Engineer: The target is a gene transfer agent family protein from Hyphomicrobiales, and the site poses a mixed problem. Nonpolar helix side chains want to be buried, yet acids and an asparagine sit among them, so a binder needs greasy contact without stranding polar or charged groups. The candidate is an 87-residue minibinder whose two helices, helix 1 and helix 2, are the parts to examine.
Target sequence: MKRFFGDAEYNFELTFNLAHSFERDNRKSLFATMNGLIAGDWRVSDVAEIVRLGLVGGGTDEIRSHELVETYVRNRPVAPSANLALEILEAAFFEIEDPAKAEADRVFGKDAA
Starting binder, the first template: MSRRERRERRERRERREEIELLAERIARPRRVFAKAEAVIEELRETGDDPELLNQLIEFRLEGAVALRRLIRRYRRLRREDERDRRR

This is the structural model for those sequences.
């Protein structure tokens, strides 16, 4: 999943190992976290960690990922980052993965003009 | 234009800004729940993975409460904005 964040476009992917690490460290399921994001009952630290883990899973090194989150999540209004965190979680659980889905959309000739 | 009129104009602008922000906060959860519904329907039909099915049903139920609150506030602010425009 590619999104503009802070100063550039970055790849975001929450891998199984990173998702497990988040749930263990926060003692909260990712589904409960998603509902908190929806309800406005979330912590800035949860949002920051989800975005950071998404950057790492997407191929950004851990030091740069930390710097990005410190600069663009902790020093800015958090609502856009909460939406990004929810999108990262949505992609991890619900999206049919990119190559197969993109190929199917091309084959069926949906809005691909 | 009076001080009261300037204050009222500012308040209407701020309310419209909040309406826009609420619309953005509502849109993504609605898409997420639509995807969850599709997975729930598939799991019910196949009988696969009843633990995941139960988790998704709970996710949807709790999420629907939260989303309903956002939609209720959005609708209230829109009604207030409509009343003020008719003055």
């Amino acid at each position: 999943m590619k999104r503009f964040f802070g100063d550039a476009e970055y790849n975001f992917e929450l891998t199984f190992n990173l998702a497990h690490s988040f749930e263990r460290d926060n003692r909260k399921s990712l589904f409960a976290t998603m509902n908190g994001l929806i309800a406005g009952d979330w912590r800035v630290s949860d949002v920051a960690e989800i975005v950071r883990l998404g950057l790492v899973g997407g191929g950004t090194d851990e030091i740069r990922s930390h710097e990005l989150v410190e600069t663009y999540v902790r020093n800015r209004p958090v609502a856009p980052s909460a939406n990004l965190a929810l999108e990262i979680l949505e992609a991890a659980f619900f999206e049919i993965e990119d190559p197969a889905k993109a190929e199917a959309d091309r084959v069926f000739g949906k809005d691909a003009a | 234009m009076s001080r009261r009129e300037r204050r009222e104009r500012r308040e209407r602008r701020e309310r419209r800004e909040e309406i826009e922000l609420l619309a953005e906060r509502i849109a993504r959860p609605r898409r997420v729940f639509a995807k969850a519904e599709a997975v729930i329907e598939e799991l019910r039909e196949t009988g696969d993975d009843p633990e995941l099915l139960n988790q998704l049903i709970e996710f949807r139920l709790e999420g629907a409460v939260a989303l309903r609150r956002l939609i209720r506030r959005y609708r209230r602010l829109r009604r207030e904005d409509e009343r003020d425009r008719r003055r």

Analyst: Structures and outcomes here are computed, not measured: every verdict on binding comes from a predicted score for the interface. Whether any of these designs really binds is unknown.

Engineer: Take L52D and E62Y, both on helix 2 of the binder. What does the pair do?

Analyst: It makes a poorer predicted binder, so the template stays as it is. Neither the template nor the variant has a pose reliable enough to read contacts from, so the result has no structural explanation. Asp52 does put a charge where a nonpolar leucine was, while Tyr62 swaps a charge for an aromatic ring, and the two effects can't be separated.

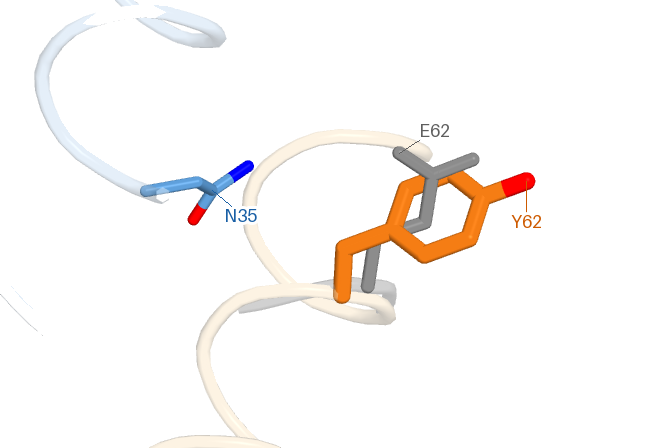
Close-up of E62Y near the target's Asn35, with the old binder laid onto the new pose; the old side chain is gray, the new one orange and the target blue. In every panel, a dashed line is a polar contact in that particular model; the discussion ignores those that don't recur across predictions.

Engineer: Now helix 1 of the binder, with R28V and F33Y together.

Analyst: The calculation favors this variant, and both replacements enter the template. A readable pose now appears. Val28 packs against the target's Leu86, while Tyr33 hydrogen-bonds to the target's Asn35 and lies against its Ile38. A plausible reason is that each side chain matches its surroundings: nonpolar on nonpolar at 28, and a ring with a hydroxyl beside an amide at 33. The old contacts are unknown, so the credit stays shared.

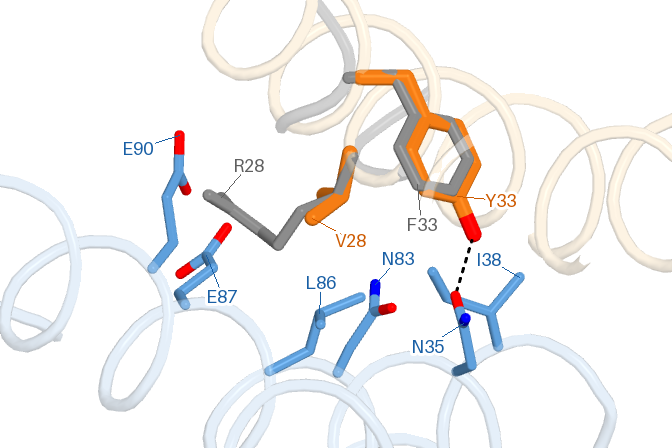
Close-up of R28V and F33Y, with the target's Asn35, Ile38, Leu86 and Glu90 among the residues drawn.

Engineer: Next, E24M on helix 1 and L52I on helix 2.

Analyst: Predicted binding is essentially unchanged, and the template is kept. At 24, methionine grazes the target's Asn83 just as glutamate does. At 52, leucine packs on the target's Phe31 and isoleucine loses that contact. Elsewhere, the binder's Lys35 gains a salt bridge to the target's Glu95, which may offset the loss.

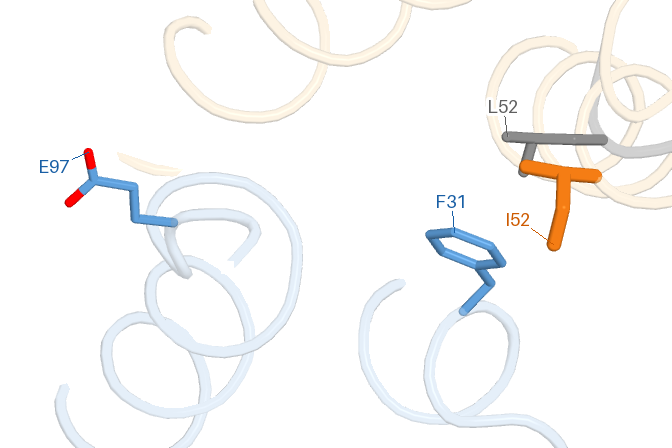
Close-up of L52I, with the target's Phe31 and Glu97.

Engineer: What about three at once: K35T on helix 1, with L52I and F59N on helix 2?

Analyst: This one is predicted to be severely damaging, and the template stands. In the template, Lys35 packs on the target's Glu90 and Phe94 and pairs with Glu90's charge. Phe59 packs on the target's Phe31, Met34 and Asn35, and its backbone hydrogen-bonds to Asn35. The variant has no trustworthy pose, so none of these contacts can be confirmed. L52I was tolerated beside E24M, so suspicion falls on the other two, perhaps because asparagine is too polar and small to replace a phenylalanine. The variant does not isolate either.

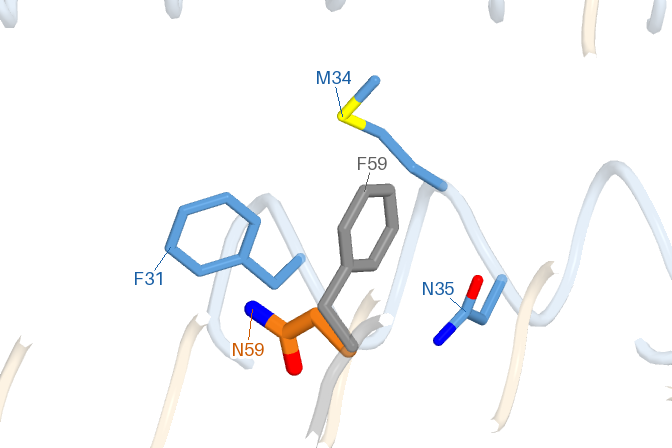
Close-up of F59N, with the target's Phe31, Met34 and Asn35 and the variant laid onto the earlier design's pose.

Engineer: Consider V32L on helix 1 with F59Y and E62Y on helix 2.

Analyst: Predicted binding is far weaker, so nothing is carried forward. Before the change, Val32 packs on the target's Glu90, Phe59 covers Phe31, Met34 and Asn35, and Glu62 only brushes Asn35. Afterwards the pose can't be trusted. Tyr59 keeps the aromatic ring, so if position 59 is at fault, the added hydroxyl may sit badly among nonpolar neighbors. The leucine or the second tyrosine could equally be responsible.

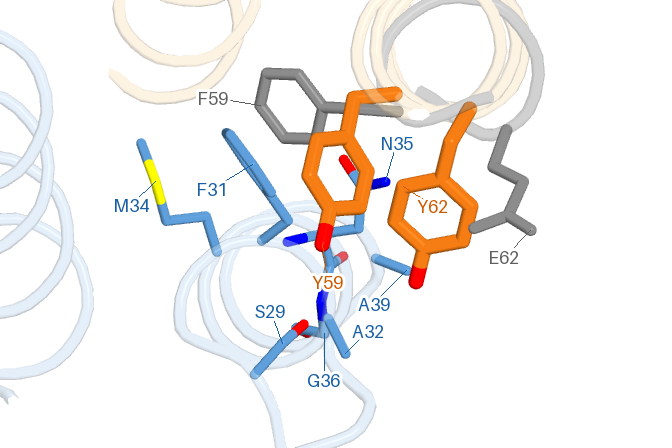
Close-up of F59Y and E62Y, with the target's Phe31, Met34 and Asn35 among the residues drawn and the variant laid onto the earlier design's pose.

Engineer: And V39I and E45A on helix 1, plus R76E on helix 2?

Analyst: The calculation sees no real difference, and the template remains. Ile39 packs on the target's Phe94 as Val39 does, a natural result for two similar nonpolar side chains. Positions 45 and 76 have no lasting contact with the target before or after. The binder's Arg31 does lose a salt bridge to the target's Glu87, apparently at little net cost.

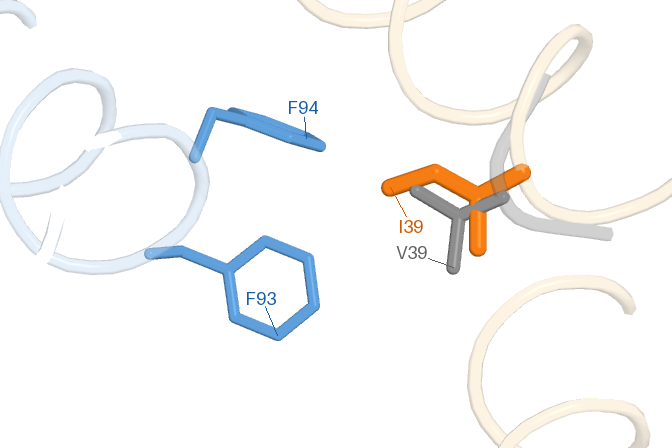
Close-up of V39I, with the target's Phe93 and Phe94 and the old binder laid onto the new pose.

Engineer: Try E24H on helix 1 with L61A and A66I on helix 2.

Analyst: This is a better predicted binder, and all three replacements join the template. Position 66 changes most: alanine reaches only the target's Ala39, while isoleucine packs on Asn35, Ile38 and Ala39. The larger nonpolar surface probably helps there. His24 still just grazes the target's Asn83, and position 61 makes no steady contact either way. The pose also shifts, with the binder's Arg25 gaining a hydrogen bond to the backbone of Ala39 and Arg31 losing its salt bridge to Glu87, so A66I can't claim the whole gain.

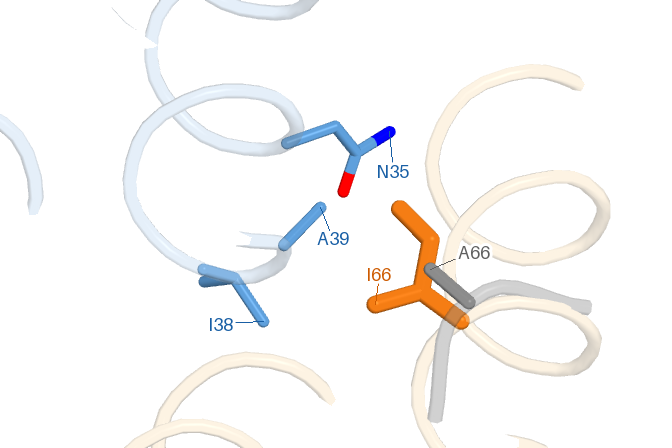
Close-up of A66I, with the target's Asn35, Ile38 and Ala39 and the old binder laid onto the new pose.

Engineer: The next variant combines A34P and K35Q on helix 1 with A64E on helix 2.

Analyst: Predicted to be advantageous, it becomes the template. Lys35 packs on the target's Glu90 and Phe94 and forms a salt bridge with Glu90. Gln35 gives up the contacts with Glu90, keeps Phe94 and hydrogen-bonds to the backbone of Glu95. Positions 34 and 64 do not touch the target. As the pose shifts, the binder's Val32 and Phe59 move onto Phe94 while Val39 and Leu56 leave it, and Val32 also reaches Met34. The gain may come from this rearrangement as much as from any one replacement.

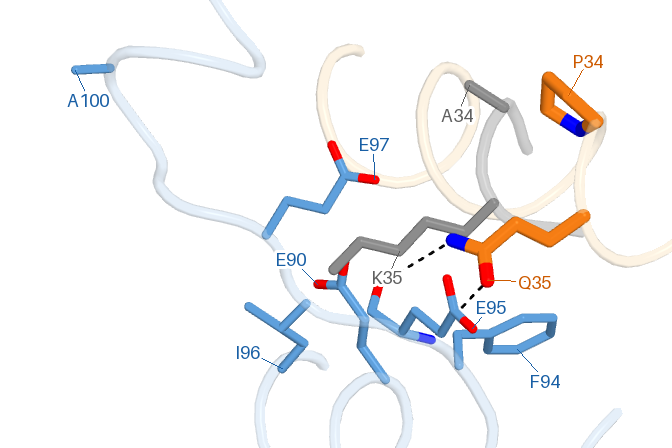
Close-up of K35Q and A34P, with the target's Glu90, Phe94 and Glu95 among the residues drawn.

Engineer: What happens with P29L and A36S, both on helix 1?

Analyst: They are strongly disfavored by the calculation, and the template is retained. The edited positions look almost untouched: residue 29 still packs on the target's Ile38, and residue 36 still grazes Phe94. The damage shows nearby. The binder's Arg25 loses its hydrogen bonds to the backbone of Ile38 and Ala39, and Val32 loses Met34. New packing on the target's Glu90, Ile96 and Phe108 does not make up for it. Leucine's extra bulk may help push the pose aside, but A36S is not ruled out.

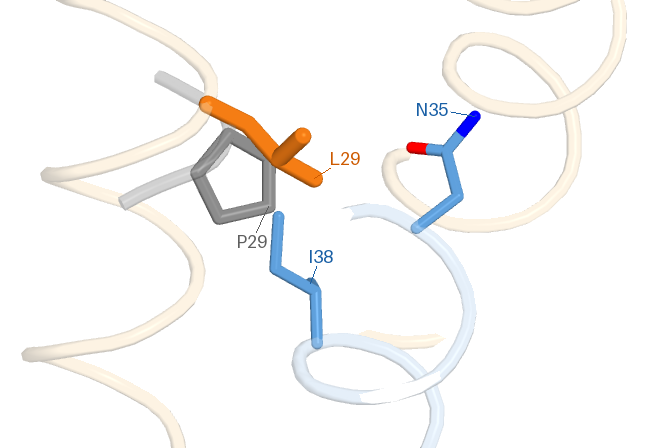
Close-up of P29L, with the target's Asn35 and Ile38.

Engineer: V39I comes back, this time with E58P on helix 2.

Analyst: Predicted binding is stronger, and both replacements are kept. The contacts do not say why. Residue 39 now has no steady contact as valine or isoleucine, and residue 58 lightly touches the target's Asn35 in both versions. The binder's Glu62 even loses a hydrogen bond to Asn35. V39I made no clear difference in its earlier company, but that does not prove E58P is the source here.

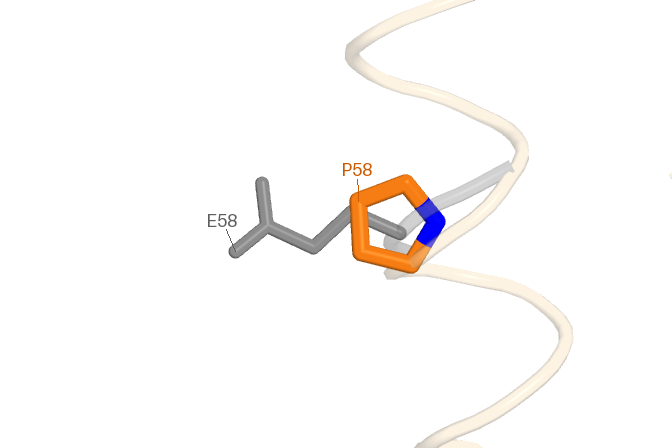
Close-up of E58P, where no target residue is close enough to be drawn.

Engineer: How about E41A on helix 1, with R69N and L77V on helix 2?

Analyst: All three together are tolerated, with predicted binding about level, and the template is unchanged. None of these positions makes steady contact with the target before or after. That distance from the interface is the likely reason so little happens.

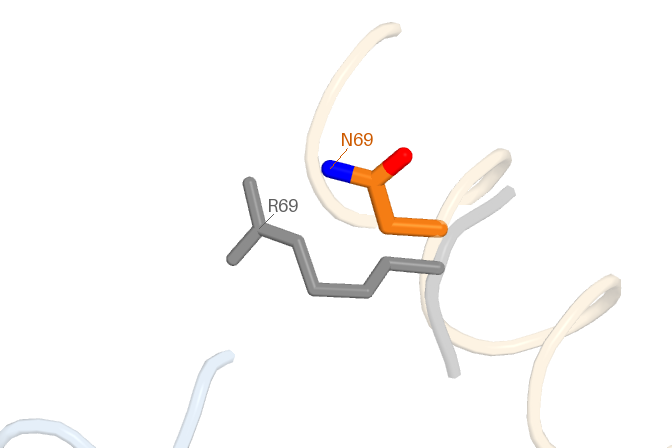
Close-up of R69N, where no target residue is close enough to be drawn.

Engineer: Then L21S and P29A on helix 1, with R83E on helix 2.

Analyst: The calculation favors the set, which passes into the template. Direct contact actually thins out: Leu21 lightly touches the target's Ala79, Pro80 and Asn83 and Ser21 touches nothing steadily, while Ala29 only skims Ile38, where Pro29 packs. Position 83 is away from the target throughout. The one gain is the binder's Ala36 packing on Phe94. That seems too little to explain the improvement, so its cause stays open.

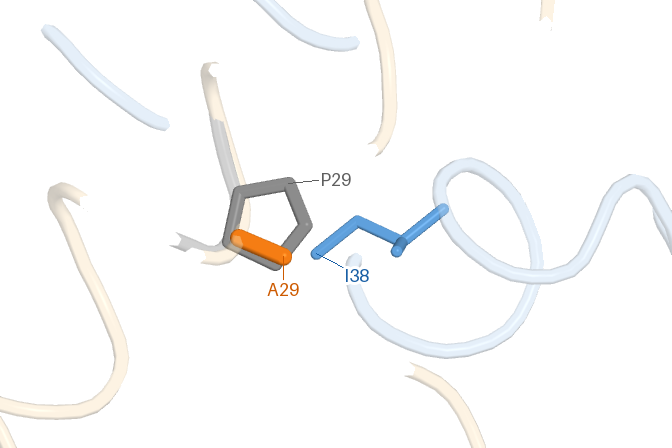
Close-up of P29A, with the target's Ile38.

Engineer: Now V28R on helix 1 and I66T on helix 2.

Analyst: Together they give a poorer predicted binder, and the template holds. Arg28 keeps Leu86, adds packing on the target's Glu87 and forms salt bridges with Glu87 and Glu90. Thr66 keeps Ile38 and Ala39 but drops Asn35, and the binder's His24 loses its packing on Glu87. The new charge pairs evidently don't pay for the rest, perhaps because both replacements put more polar side chains on nonpolar ground.

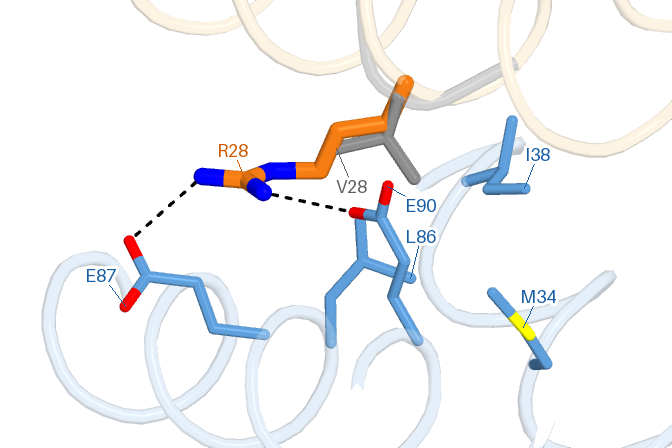
Close-up of V28R, with the target's Leu86, Glu87 and Glu90 among the residues drawn.

Engineer: Consider R25G on helix 1 with L52V and F59I on helix 2.

Analyst: Predicted binding collapses to far weaker, so the template stays. Arg25 packs on the target's Ile38 and hydrogen-bonds to its backbone, whereas Gly25 barely meets it. Val52 loses Phe31. Ile59 keeps Phe31 and the backbone hydrogen bond to Asn35 but gives up packing on Met34, Asn35 and Phe94. The pose shifts, and the binder's Gln35 and Ala36 lose contacts too. Losing side-chain surface at three contact positions is a likely cause, though their shares are unknown.

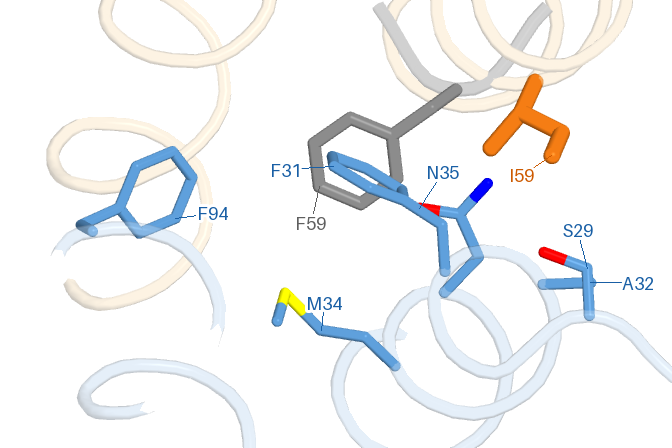
Close-up of F59I, with the target's Phe31, Met34, Asn35 and Phe94 among the residues drawn.

Engineer: Does V28R fare differently beside Q35R, also on helix 1?

Analyst: No, this pair is also disfavored. The template keeps Val28 and Gln35. Arg28 again bridges to the target's Glu87 and Glu90, stays on Leu86 and adds a hydrogen bond to Asn83. Arg35 packs on Phe94 and hydrogen-bonds to its backbone, but loses both contacts with Glu95. His24 again leaves Glu87, while Ile39 gains Phe94. The cost of burying charge may outweigh the added pairs, though Q35R could share the blame.

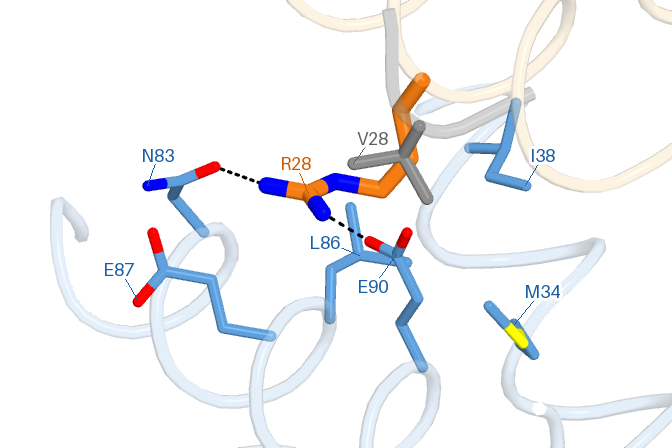
Close-up of V28R, with the target's Asn83, Leu86, Glu87 and Glu90 among the residues drawn.

Engineer: Three more on helix 1: R25M, V28A and Y33L.

Analyst: The combination is predicted to be highly damaging, and the template is unaltered. Met25 still packs on the target's Ile38 but loses the hydrogen bond to its backbone. Ala28 still packs on Leu86. Leu33 loses everything Tyr33 had, both the hydrogen bond to Asn35 and the packing on Ile38. Two polar contacts vanish with nothing polar in their place, which probably matters, but the split between positions is unresolved.

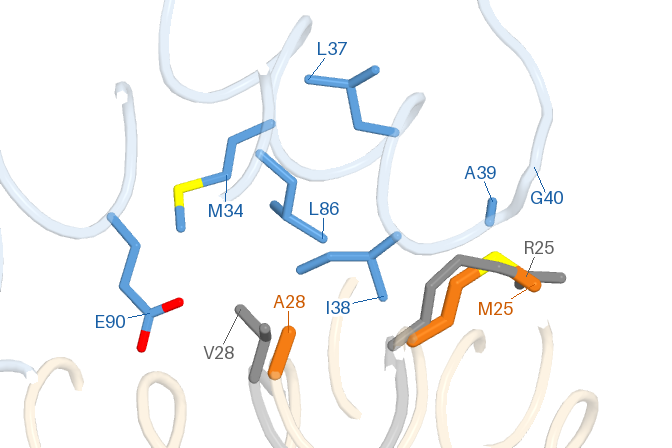
Close-up of R25M and V28A, with the target's Ile38, Leu86 and Glu90 among the residues drawn.

Engineer: What do H24G on helix 1 and L52V and L70Y on helix 2 do?

Analyst: They weaken predicted binding, and the template is kept. His24 packs on the target's Asn83 and Glu87 and hydrogen-bonds to Glu87; Gly24, with no side chain to offer, loses all of it. Val52 again loses Phe31. Tyr70 trades Leu70's packing on Ile38 for packing on Ala39 and a hydrogen bond to its backbone. The shifted pose also puts Ala29 on Ile38 and links the binder's Gln55 to the target's Ser29, yet these gains do not balance the account.

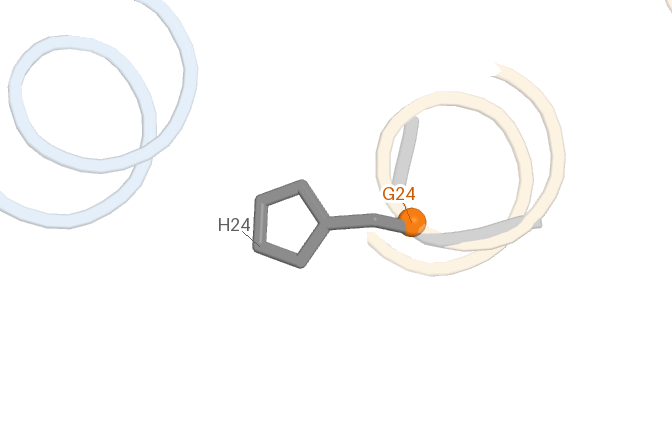
Close-up of H24G, with the old binder laid onto the new pose and no target residue close enough to be drawn.

Engineer: And A29P on helix 1 with Q55N on helix 2?

Analyst: A poorer predicted binder results, so Ala29 and Gln55 remain. Pro29 regains firm packing on the target's Ile38, but the binder's Arg25 loses its own packing there. Gln55 packs on Phe31, while Asn55 makes only light contact with Phe31 and Ser29, as its shorter side chain might suggest. Either change could be the costly one.

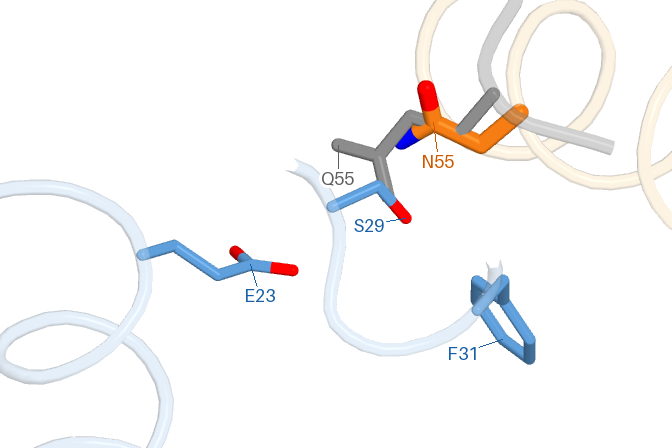
Close-up of Q55N, with the target's Glu23, Ser29 and Phe31.

Engineer: Next, H24S and R31Y on helix 1.

Analyst: The calculation disfavors them, and neither is adopted. Ser24 loses the packing and hydrogen bond of His24, keeping only faint contact with the target's Asn83 and Arg106. Arg31 gives up its salt bridge to Glu90, and Tyr31 instead packs on Glu95, Ile96 and Glu97 and hydrogen-bonds to the backbone of Glu95 and Glu97. More contacts do not bring a better prediction here. Losing a positive charge beside acids may be part of the reason.

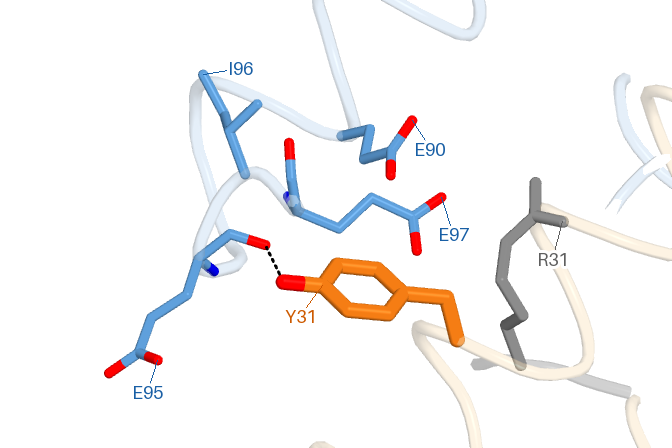
Close-up of R31Y, with the target's Glu90, Glu95, Ile96 and Glu97.

Engineer: Which design stands as the overall best?

Analyst: The template set by L21S, P29A and R83E, which also carries every replacement adopted before them. It is a far better predicted binder than the start, with a confident modelled interface.
Final binder: MSRRERRERRERRERREEIESLAHRIAVARRVYPQAEAIIEELRETGDDPELLNQLIPFRAEGEVILRRLIRRYRRLRREDEEDRRR

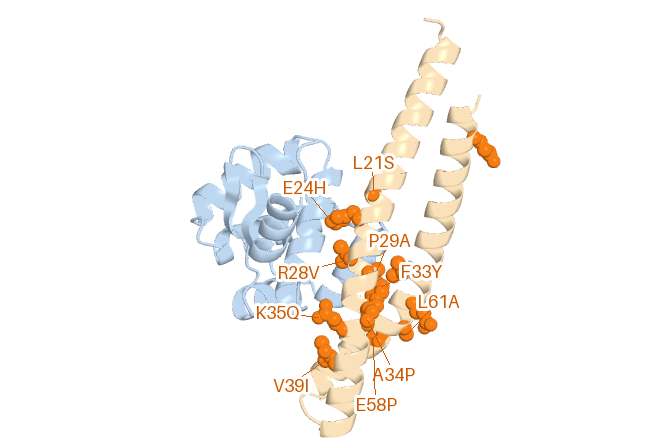
The whole final complex, with the target pale blue, the binder pale orange and the side chains that differ from the start shown as orange spheres.

Engineer: So what does this target want from a binder?

Analyst: The predictions favor a nonpolar core with selected polar contacts around it. On helix 2, Phe59 is central, covering the target's Phe31, Met34, Asn35 and Phe94; asparagine, tyrosine and isoleucine there all appear in strongly disfavored variants, always with companions. Leu52 and Gln55 add packing on Phe31, though L52I was tolerated once. Ile66 and Leu70 cover the area around Ile38, where a sizeable nonpolar side chain looks preferable.

On helix 1, position 28 suits a modest nonpolar residue against Leu86. Arginine there loses out in both later tests despite its salt bridges. Tyr33 offers a ring plus a polar group for Ile38 and Asn35, and Arg25 holds the backbone of Ile38. Gln35 serves Phe94 and Glu95 without a charge, His24 meets Asn83 and Glu87, and Arg31 answers Glu90.

What to avoid, then, is charge at 28, trimmed or more polar side chains at 59 and 66, and the loss of the polar contacts at 24, 25 and 33. Most of these replacements were tested in company, so they are leanings rather than proofs. Counting contacts is also a poor guide: some favored changes lose contacts, and some disfavored ones gain them.